# Mutating a minibinder against a Streptomyces TIGR03086 family protein

A phenylalanine in a loop of the target, a TIGR03086 family protein from Streptomyces, gathers a cluster of the binder's hydrophobic side chains around its ring.

Target sequence: MNATPVDDLATVLGAVGDVLTQVREDQWHAPTPSGEWDVREVVNHMVLGDLRTAEVLCGGPGLAFGAFDPTMEDALGDEEVASFRSAGVKLLAALRQPGVLEQSFELPIGTVPGFVIVHVRTVEALVHGWDVARAIGRRLDVPEQLAEAELLFSSEAMAGAARESMPFASPEPVADDAPALDRLAAFLGRPVAPEGLSSL

Starting binder sequence: MTLKEEINEALDSIIEKYLESGKPLSSSGYFKIVVLDYYKNKIKDDDDEDISDDLKKKISKLLDAVKKFVKSKDLNFLF

Computed backbone of the complex, before any changes:
């Protein structure tokens, strides 16, 4: 069987977990390119998102506004990496239930199909994993083709808007031949330093 | 105005919100864009091909949620 969207998500979650093992004790409160969250808050946001999404996919109650706000609830505790990996296992198990990708789920925004949820969680993991990696001077190592596929998915979702160019501000240009993950981060409005990253 | 045109206007309004703010796209904004596009692609593009009542209801609920989001001052929360 060829890789599925859920298998791609599992690959990204594994790569993010590996980055988290490299966070030093003095880096958990370092600022990130997200512009508003430090490393720990970004990771907590990802964990909350994975846990709450898994709950909805398993028939739990609908989400409250603020459910993923890393300043309102701490899902990490004392074992940040273990908490992240545990949440990923729960999300993947929920997504692998028979028929989940073809079902629709009720969220505050409305009725959302499981297939869309997989892509949204994958882009979240890529961009926030990238945020953490940048903050600690490391790389998020994901297959180039996986990041290219999610960049295409994201850009095609926006192609129907009246604006045909890049719709979000990026304070720094990114080269057309930059890694796909850097291009995705820039597409979503992150500042990507032109030459600074290559110093590592 | 057709539902497809309303979806495109909703997409434009989300993008304008972020352009005017000068802030990067939040997860909440991204999710709304992706769901809008998903439903737009469910609509046949033969002019006036009718849409089931169930699909119309789902799209209307989404458009209302987007209008509420666009008027809010909070860009940064998921779901």
């Amino acid at each position: 069987m060829n890789a599925t969207p859920v298998d791609d998500l599992a690959t990204v979650l594994g790569a993010v977990g590996d980055v988290l093992t490299q966070v030093r004790e003095d880096q958990w409160h370092a600022p990130t390119p997200s512009g508003e969250w430090d490393v720990r808050e970004v990771v907590n946001h990802m964990v909350l998102g994975d846990l709450r999404t898994a709950e909805v996919l398993c028939g739990g109650p609908g989400l409250a506004f603020g459910a993923f706000d890393p300043t309102m609830e701490d899902a990490l505790g004392d074992e940040e990496v273990a908490s992240f990996r545990s949440a990923g296992v729960k999300l993947l198990a929920a997504l692998r239930q028979p028929g989940v990708l073809e079902q629709s789920f009720e969220l505050p925004i409305g009725t959302v199909p499981g297939f869309v949820i997989v892509h949204v969680r994958t882009v979240e993991a890529l961009v926030h994993g990238w945020d953490v990696a940048r903050a600690i001077g490391r790389r998020l190592d994901v297959p180039e083709q996986l990041a290219e596929a999610e960049l295409l998915f994201s850009s095609e979702a926006m192609a129907g808007a009246a604006r045909e160019s890049m719709p979000f501000a990026s304070p720094e240009p990114v080269a057309d031949d930059a890694p796909a993950l850097d291009r995705l981060a820039a597409f979503l409005g992150r500042p990507v330093a032109p030459e600074g990253l290559s110093s590592l | 105005m057709t539902l497809k045109e309303e979806i495109n206007e909703a997409l434009d309004s989300i993008i304008e919100k972020y352009l005017e703010s000068g802030k990067p796209l939040s997860s909440s904004g991204y999710f709304k864009i992706v769901v809008l596009d998903y439903y737009k692609n469910k609509i046949k593009d033969d002019d006036d091909e009718d849409i089931s009542d169930d699909l119309k209801k789902k799209i209307s609920k989404l458009l209302d949620a987007v209008k509420k989001f666009v008027k809010s001052k909070d860009l940064n929360f998921l779901f």

That residue is target F168. The 79-residue binder meets its loop with helix 1, lays helix 2 across the target's helices, and reaches the region around target I109 with helices 2 and 3. Every structure and outcome here is computed rather than measured. Each step tests one binder mutation against the baseline, the best design up to that point.

## Step 1: Y30->I

Binder Y30, in helix 2, rests against target V120, V123, S154 and L188 and hydrogen-bonds to S154. Is Y30->I a gain, a loss or a wash?

It is a large predicted loss, and Y30 stays. The mutant cannot be placed reliably on the target. Isoleucine lacks both the ring's reach and its hydroxyl, and either could account for the loss.

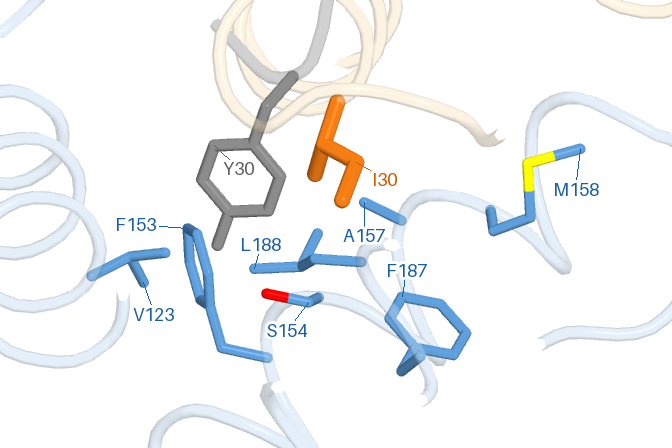
Y30->I near target V123, S154 and L188, with the old side chain gray, the new one orange and target residues blue. The close-ups each come from a single predicted structure, whose polar contacts are dashed; the text follows the consensus of the predictions, so the two can differ.

## Step 2: F79->N

Binder F79 ends the chain in a loop and touches target L63 and F68. Will F79->N let the binder engage the target more strongly?

Yes, binding is predicted to be stronger, and F79->N joins the baseline. N79 makes no lasting contact with the target, so its contacts do not explain the gain. A polar residue may simply suit a loose chain end.

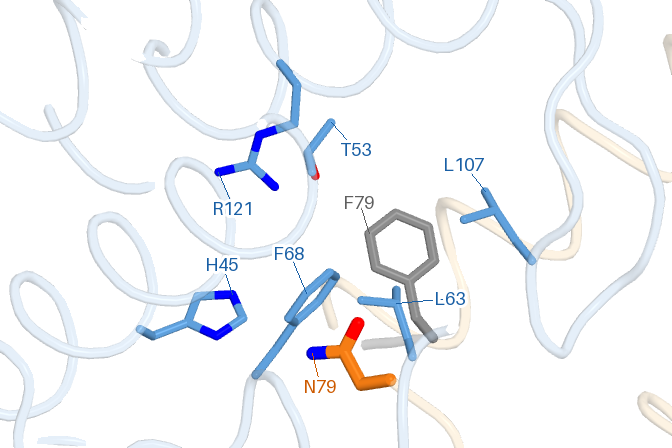
F79->N with target residues including L63 and F68.

## Step 3: D12->S

In helix 1, binder D12 hydrogen-bonds to the backbone of target A162. In which direction does D12->S shift affinity?

Predicted affinity drops steeply, so D12 remains. No trustworthy arrangement of the complex emerges. Serine is shorter and uncharged, and probably cannot replace the carboxylate's hold on this target loop.

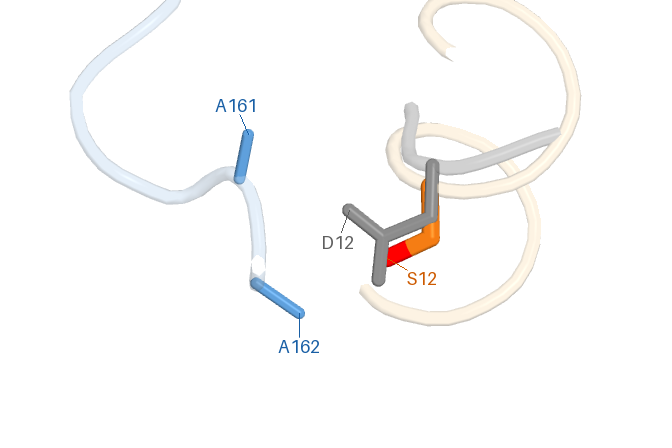
D12->S laid onto the baseline pose, beside target A161 and A162.

## Step 4: N76->S

Binder N76, in the terminal loop, hydrogen-bonds to target E36 and leans on target W37. Suppose someone swaps in serine, N76->S: is that an upgrade for binding?

No, the prediction is more of a wash, and the baseline keeps N76. S76 still bonds to E36, while binder F77 takes up the contact with W37. Either small polar side chain seems able to do this job.

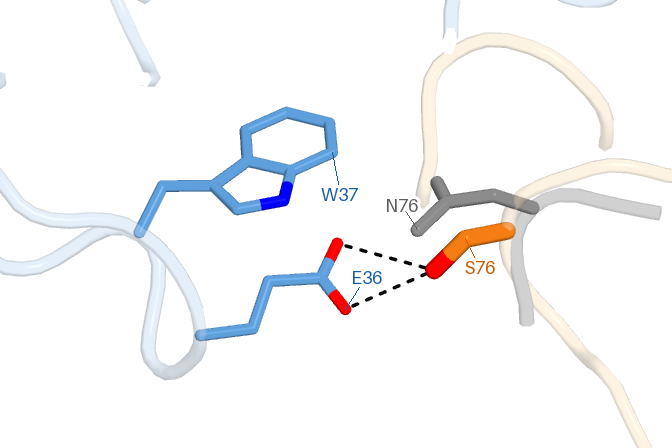
N76->S beside target E36 and W37.

## Step 5: Y38->S

Binder Y38, in helix 2, lies against target P113 and V116. Is Y38->S harmful or helpful to the complex?

It is predicted to be very harmful and is discarded. The binder's position becomes uncertain. A broad ring can cover the nonpolar surfaces of proline and valine, and serine is presumably too small and polar to do so.

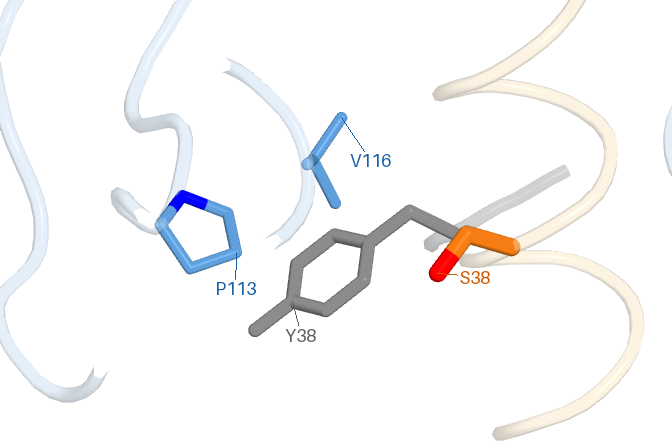
Y38->S laid onto the baseline pose, with target P113 and V116.

## Step 6: N8->Y

Binder N8, in helix 1, only grazes target G160. A quick check on N8->Y: gain, loss or wash?

The computed result is a heavy loss, so N8 stays. The mutant has no dependable placement, and so slight an original contact hardly explains that. There may be too little room for a tyrosine beside the target loop.

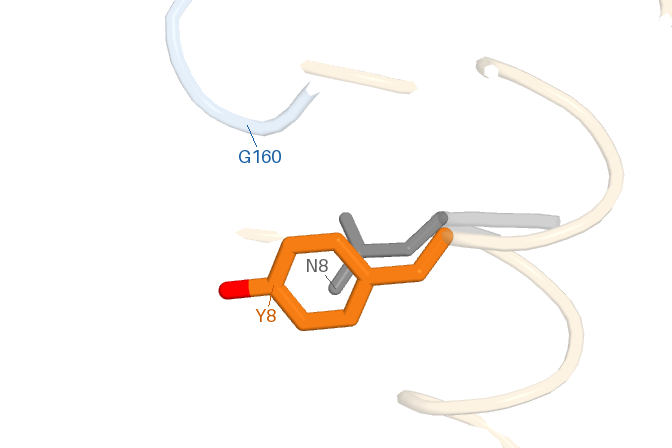
N8->Y overlaid on the baseline pose, next to target G160.

## Step 7: Y39->T

Binder Y39, in helix 2, touches target T111 and hydrogen-bonds to its backbone. Does Y39->T let the binder hold the target more strongly?

No, modelled binding is far weaker, and Y39 is retained. The complex has no convincing geometry. Threonine also carries a hydroxyl, but likely holds it too close to the helix to reach the target strand.

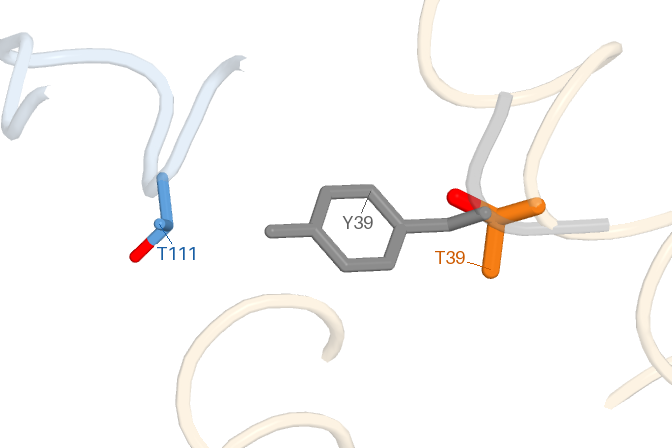
Y39->T overlaid on the baseline pose, next to target T111.

## Step 8: D12->P

Binder D12 links helix 1 to the backbone of target A162 through a hydrogen bond. Which way does D12->P move affinity?

Expected affinity moves sharply downward, and the baseline stands. P12 touches target A161 but makes no bond to A162. Binder K40 gains a hydrogen bond to the backbone of target G160, while binder L19 leaves target R163. Serine and proline both remove the carboxylate, suggesting that its bond matters; proline may also strain the helix.

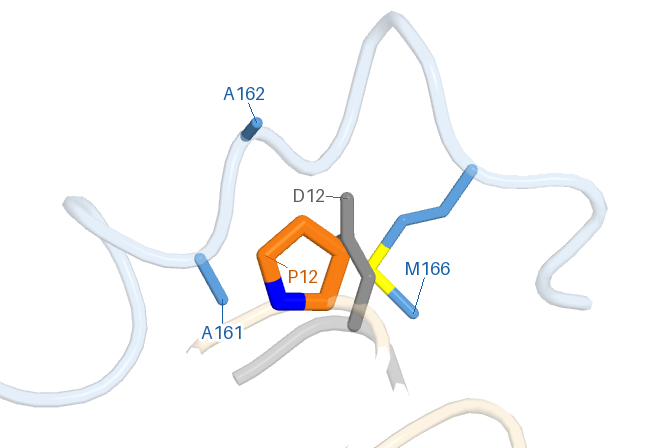
D12->P with target A161, A162 and M166.

## Step 9: L62->E

Binder L62, in helix 3, sits against target I109. Would swapping in glutamate, L62->E, be an upgrade?

No, it is a major predicted downgrade and is not kept. E62 touches target G110 and forms hydrogen bonds with target T111, including its backbone. However, the binder shifts, and although it finds other contacts, its D12 loses target A162 and its Y18 loses target F168. The new bonds apparently cannot repay the cost of putting a charge at a hydrophobic contact.

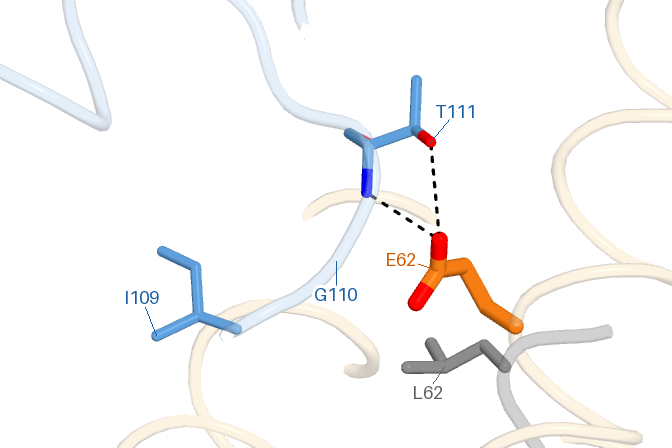
L62->E beside target I109, G110 and T111.

## Step 10: K61->E

In the baseline, binder K61 in helix 3 brushes target E106, L107 and P108. Does K61->E help or harm the complex?

It does substantial harm in the prediction, so K61 stays. E61 has no stable target contact, and binder L11, D12 and L19 lose their respective contacts with target G160, A162 and R163. Repulsion from E106 is a plausible cause, though it explains those distant changes only indirectly.

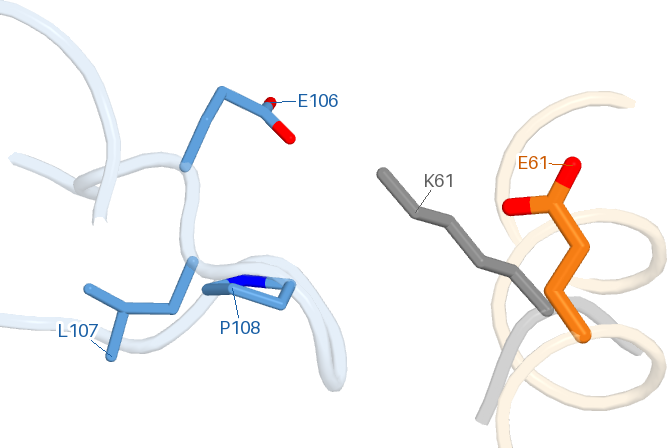
K61->E beside target E106, L107 and P108.

## Step 11: I33->F

Binder I33, in helix 2, nestles against target A157 and M158. Does I33->F come out as a gain, a loss or a wash?

It comes out as a large computed loss and is dropped. No clear binding position is found. Both side chains are hydrophobic, so the likely trouble is shape: a rigid ring may not fit where isoleucine does.

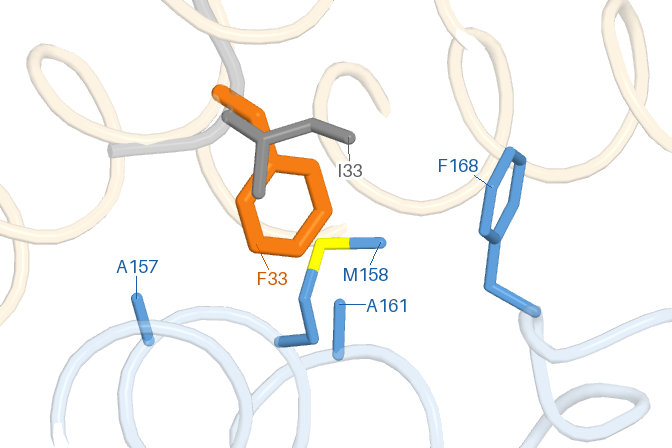
I33->F among target A157, M158, A161 and F168.

## Step 12: F31->L

Binder F31, in helix 2, meets a hydrophobic patch formed by target L107, I109 and V120. Will F31->L make the binder engage more strongly?

No, it is predicted to bind about as strongly, and F31 remains. L31 keeps I109 and V120 but gives up L107, while binder K61 gains contact with target G110. The aromatic ring appears dispensable.

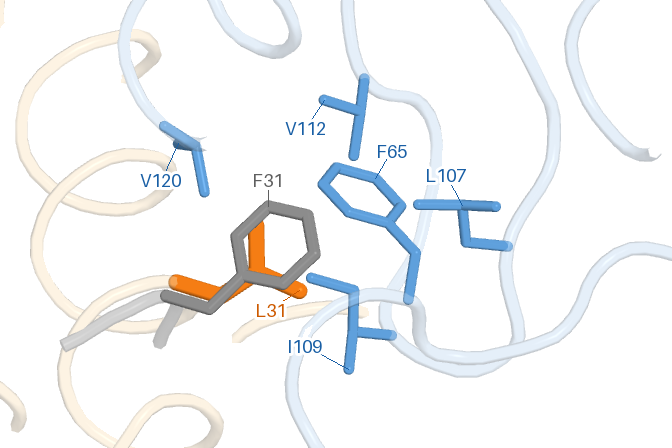
F31->L with target residues including L107, I109 and V120.

## Step 13: F31->Y

F31->Y adds a hydroxyl to the binder ring that touches target L107, I109 and V120. Does affinity move up, down or neither?

It moves far down in the prediction, and the baseline is unchanged. Y31 contacts target I109, V120 and E124, but the binder moves, losing contacts that include the one between its L62 and target I109. The hydroxyl probably adds length and polarity that this patch cannot accommodate without displacing the binder.

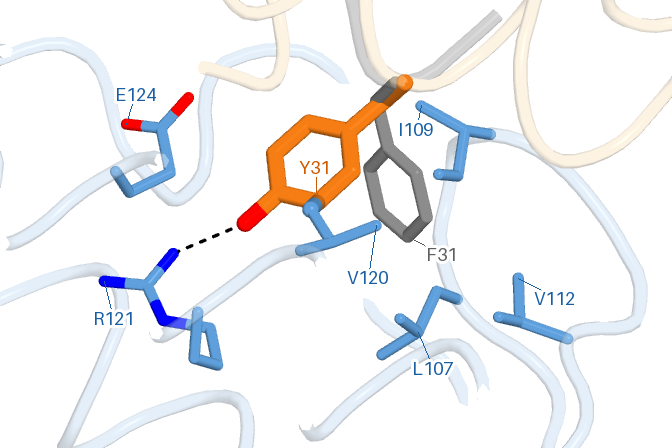
F31->Y with target residues including I109, V120 and E124.

## Step 14: F31->V

Suppose F31->V replaces the same binder ring, facing target L107, I109 and V120, with a small branched side chain. Is that an upgrade?

No, modelled binding is about the same, so F31 carries on. V31 makes only glancing contact with I109 and V120. Taken with leucine and tyrosine, this suggests that the position tolerates a smaller nonpolar group much better than a longer, more polar one.

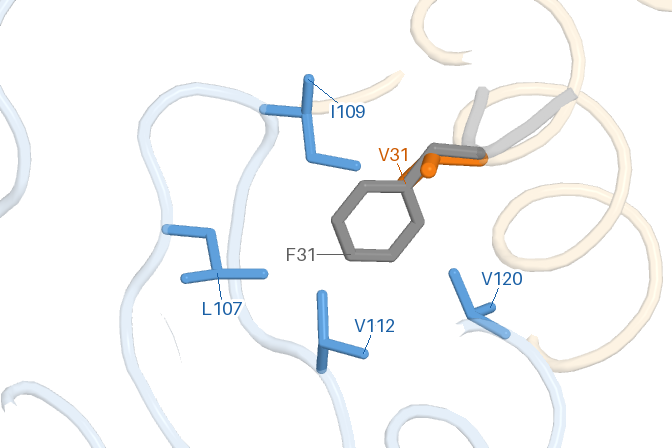
F31->V with target L107, I109, V112 and V120.

## Step 15: A65->I

Binder A65, in helix 3, lightly touches target P108 and I109. Is A65->I helpful or harmful?

It is predicted to be strongly harmful, and A65 stays. I65 only skims target I109 and G110, and the binder is displaced. Among other changes, binder K61 gains a salt bridge to target E106, but helix 1 loses contacts with target G160, A162 and R163. The added bulk may lever the binder out of position.

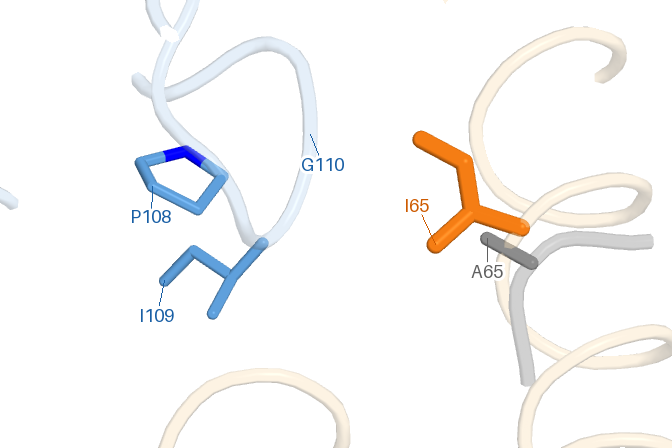
A65->I beside target P108, I109 and G110.

## Step 16: D37->K

Binder D37, in helix 2, rests on target A157. D37->K reverses its charge: gain, loss or wash?

It is a predicted gain, and D37->K enters the baseline. K37 lies against target E156 and A157 and hydrogen-bonds to the backbone of E156, although binder L11 loses target G160 and binder Y30 loses target M158. Lysine's length and hydrogen-bond donor probably help, and its charge may suit the acidic E156, though no salt bridge appears.

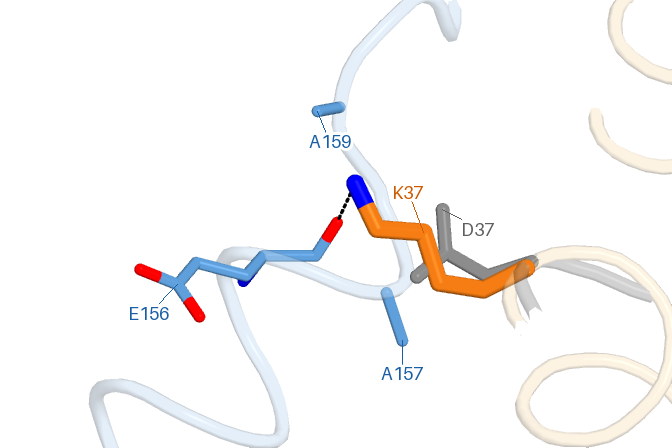
D37->K beside target E156, A157 and A159.

## The design with D37->K/F79->N

The best design overall carries D37->K/F79->N. It is predicted to bind far better than the starting design, and its interface is modelled with confidence.

Final binder sequence: MTLKEEINEALDSIIEKYLESGKPLSSSGYFKIVVLKYYKNKIKDDDDEDISDDLKKKISKLLDAVKKFVKSKDLNFLN

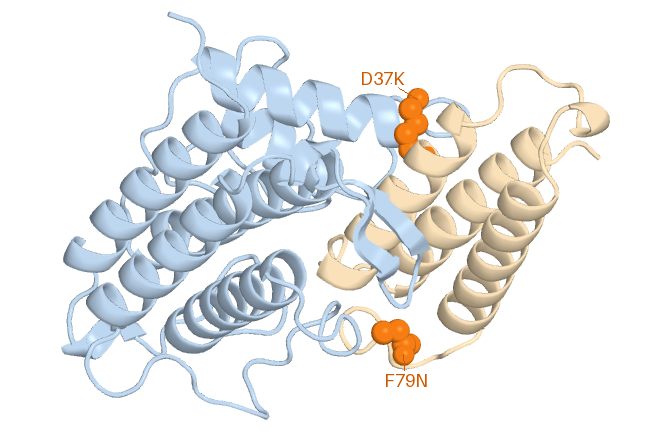
The whole final complex, with the target pale blue, the binder pale orange and the D37->K/F79->N side chains as orange spheres.

## What this target wants from a binder

The predictions favor tyrosines on binder helix 2: Y30 bonded to target S154, Y38 covering target P113 and V116, and Y39 reaching the backbone of target T111. They also favor isoleucine at binder position 33, lysine at 37 beside target E156, and aspartate at 12 for the backbone of target A162. Binder I15, Y18, L19 and L25 surround target F168, and binder S27 bonds to target H45, E124 and H128, but no step tests these positions.

Near target I109, the predictions favor nonpolar binder residues: leucine at 62, alanine at 65, and phenylalanine, leucine or valine at 31. In the binder's tail, asparagine or serine serves at 76, and asparagine is preferred to phenylalanine at 79. The binder changes to avoid, on these predictions, are shortening the interface tyrosines, removing the carboxylate at 12, adding bulk at 8, 33 or 65, placing tyrosine at 31, and putting a negative charge at 61 or 62.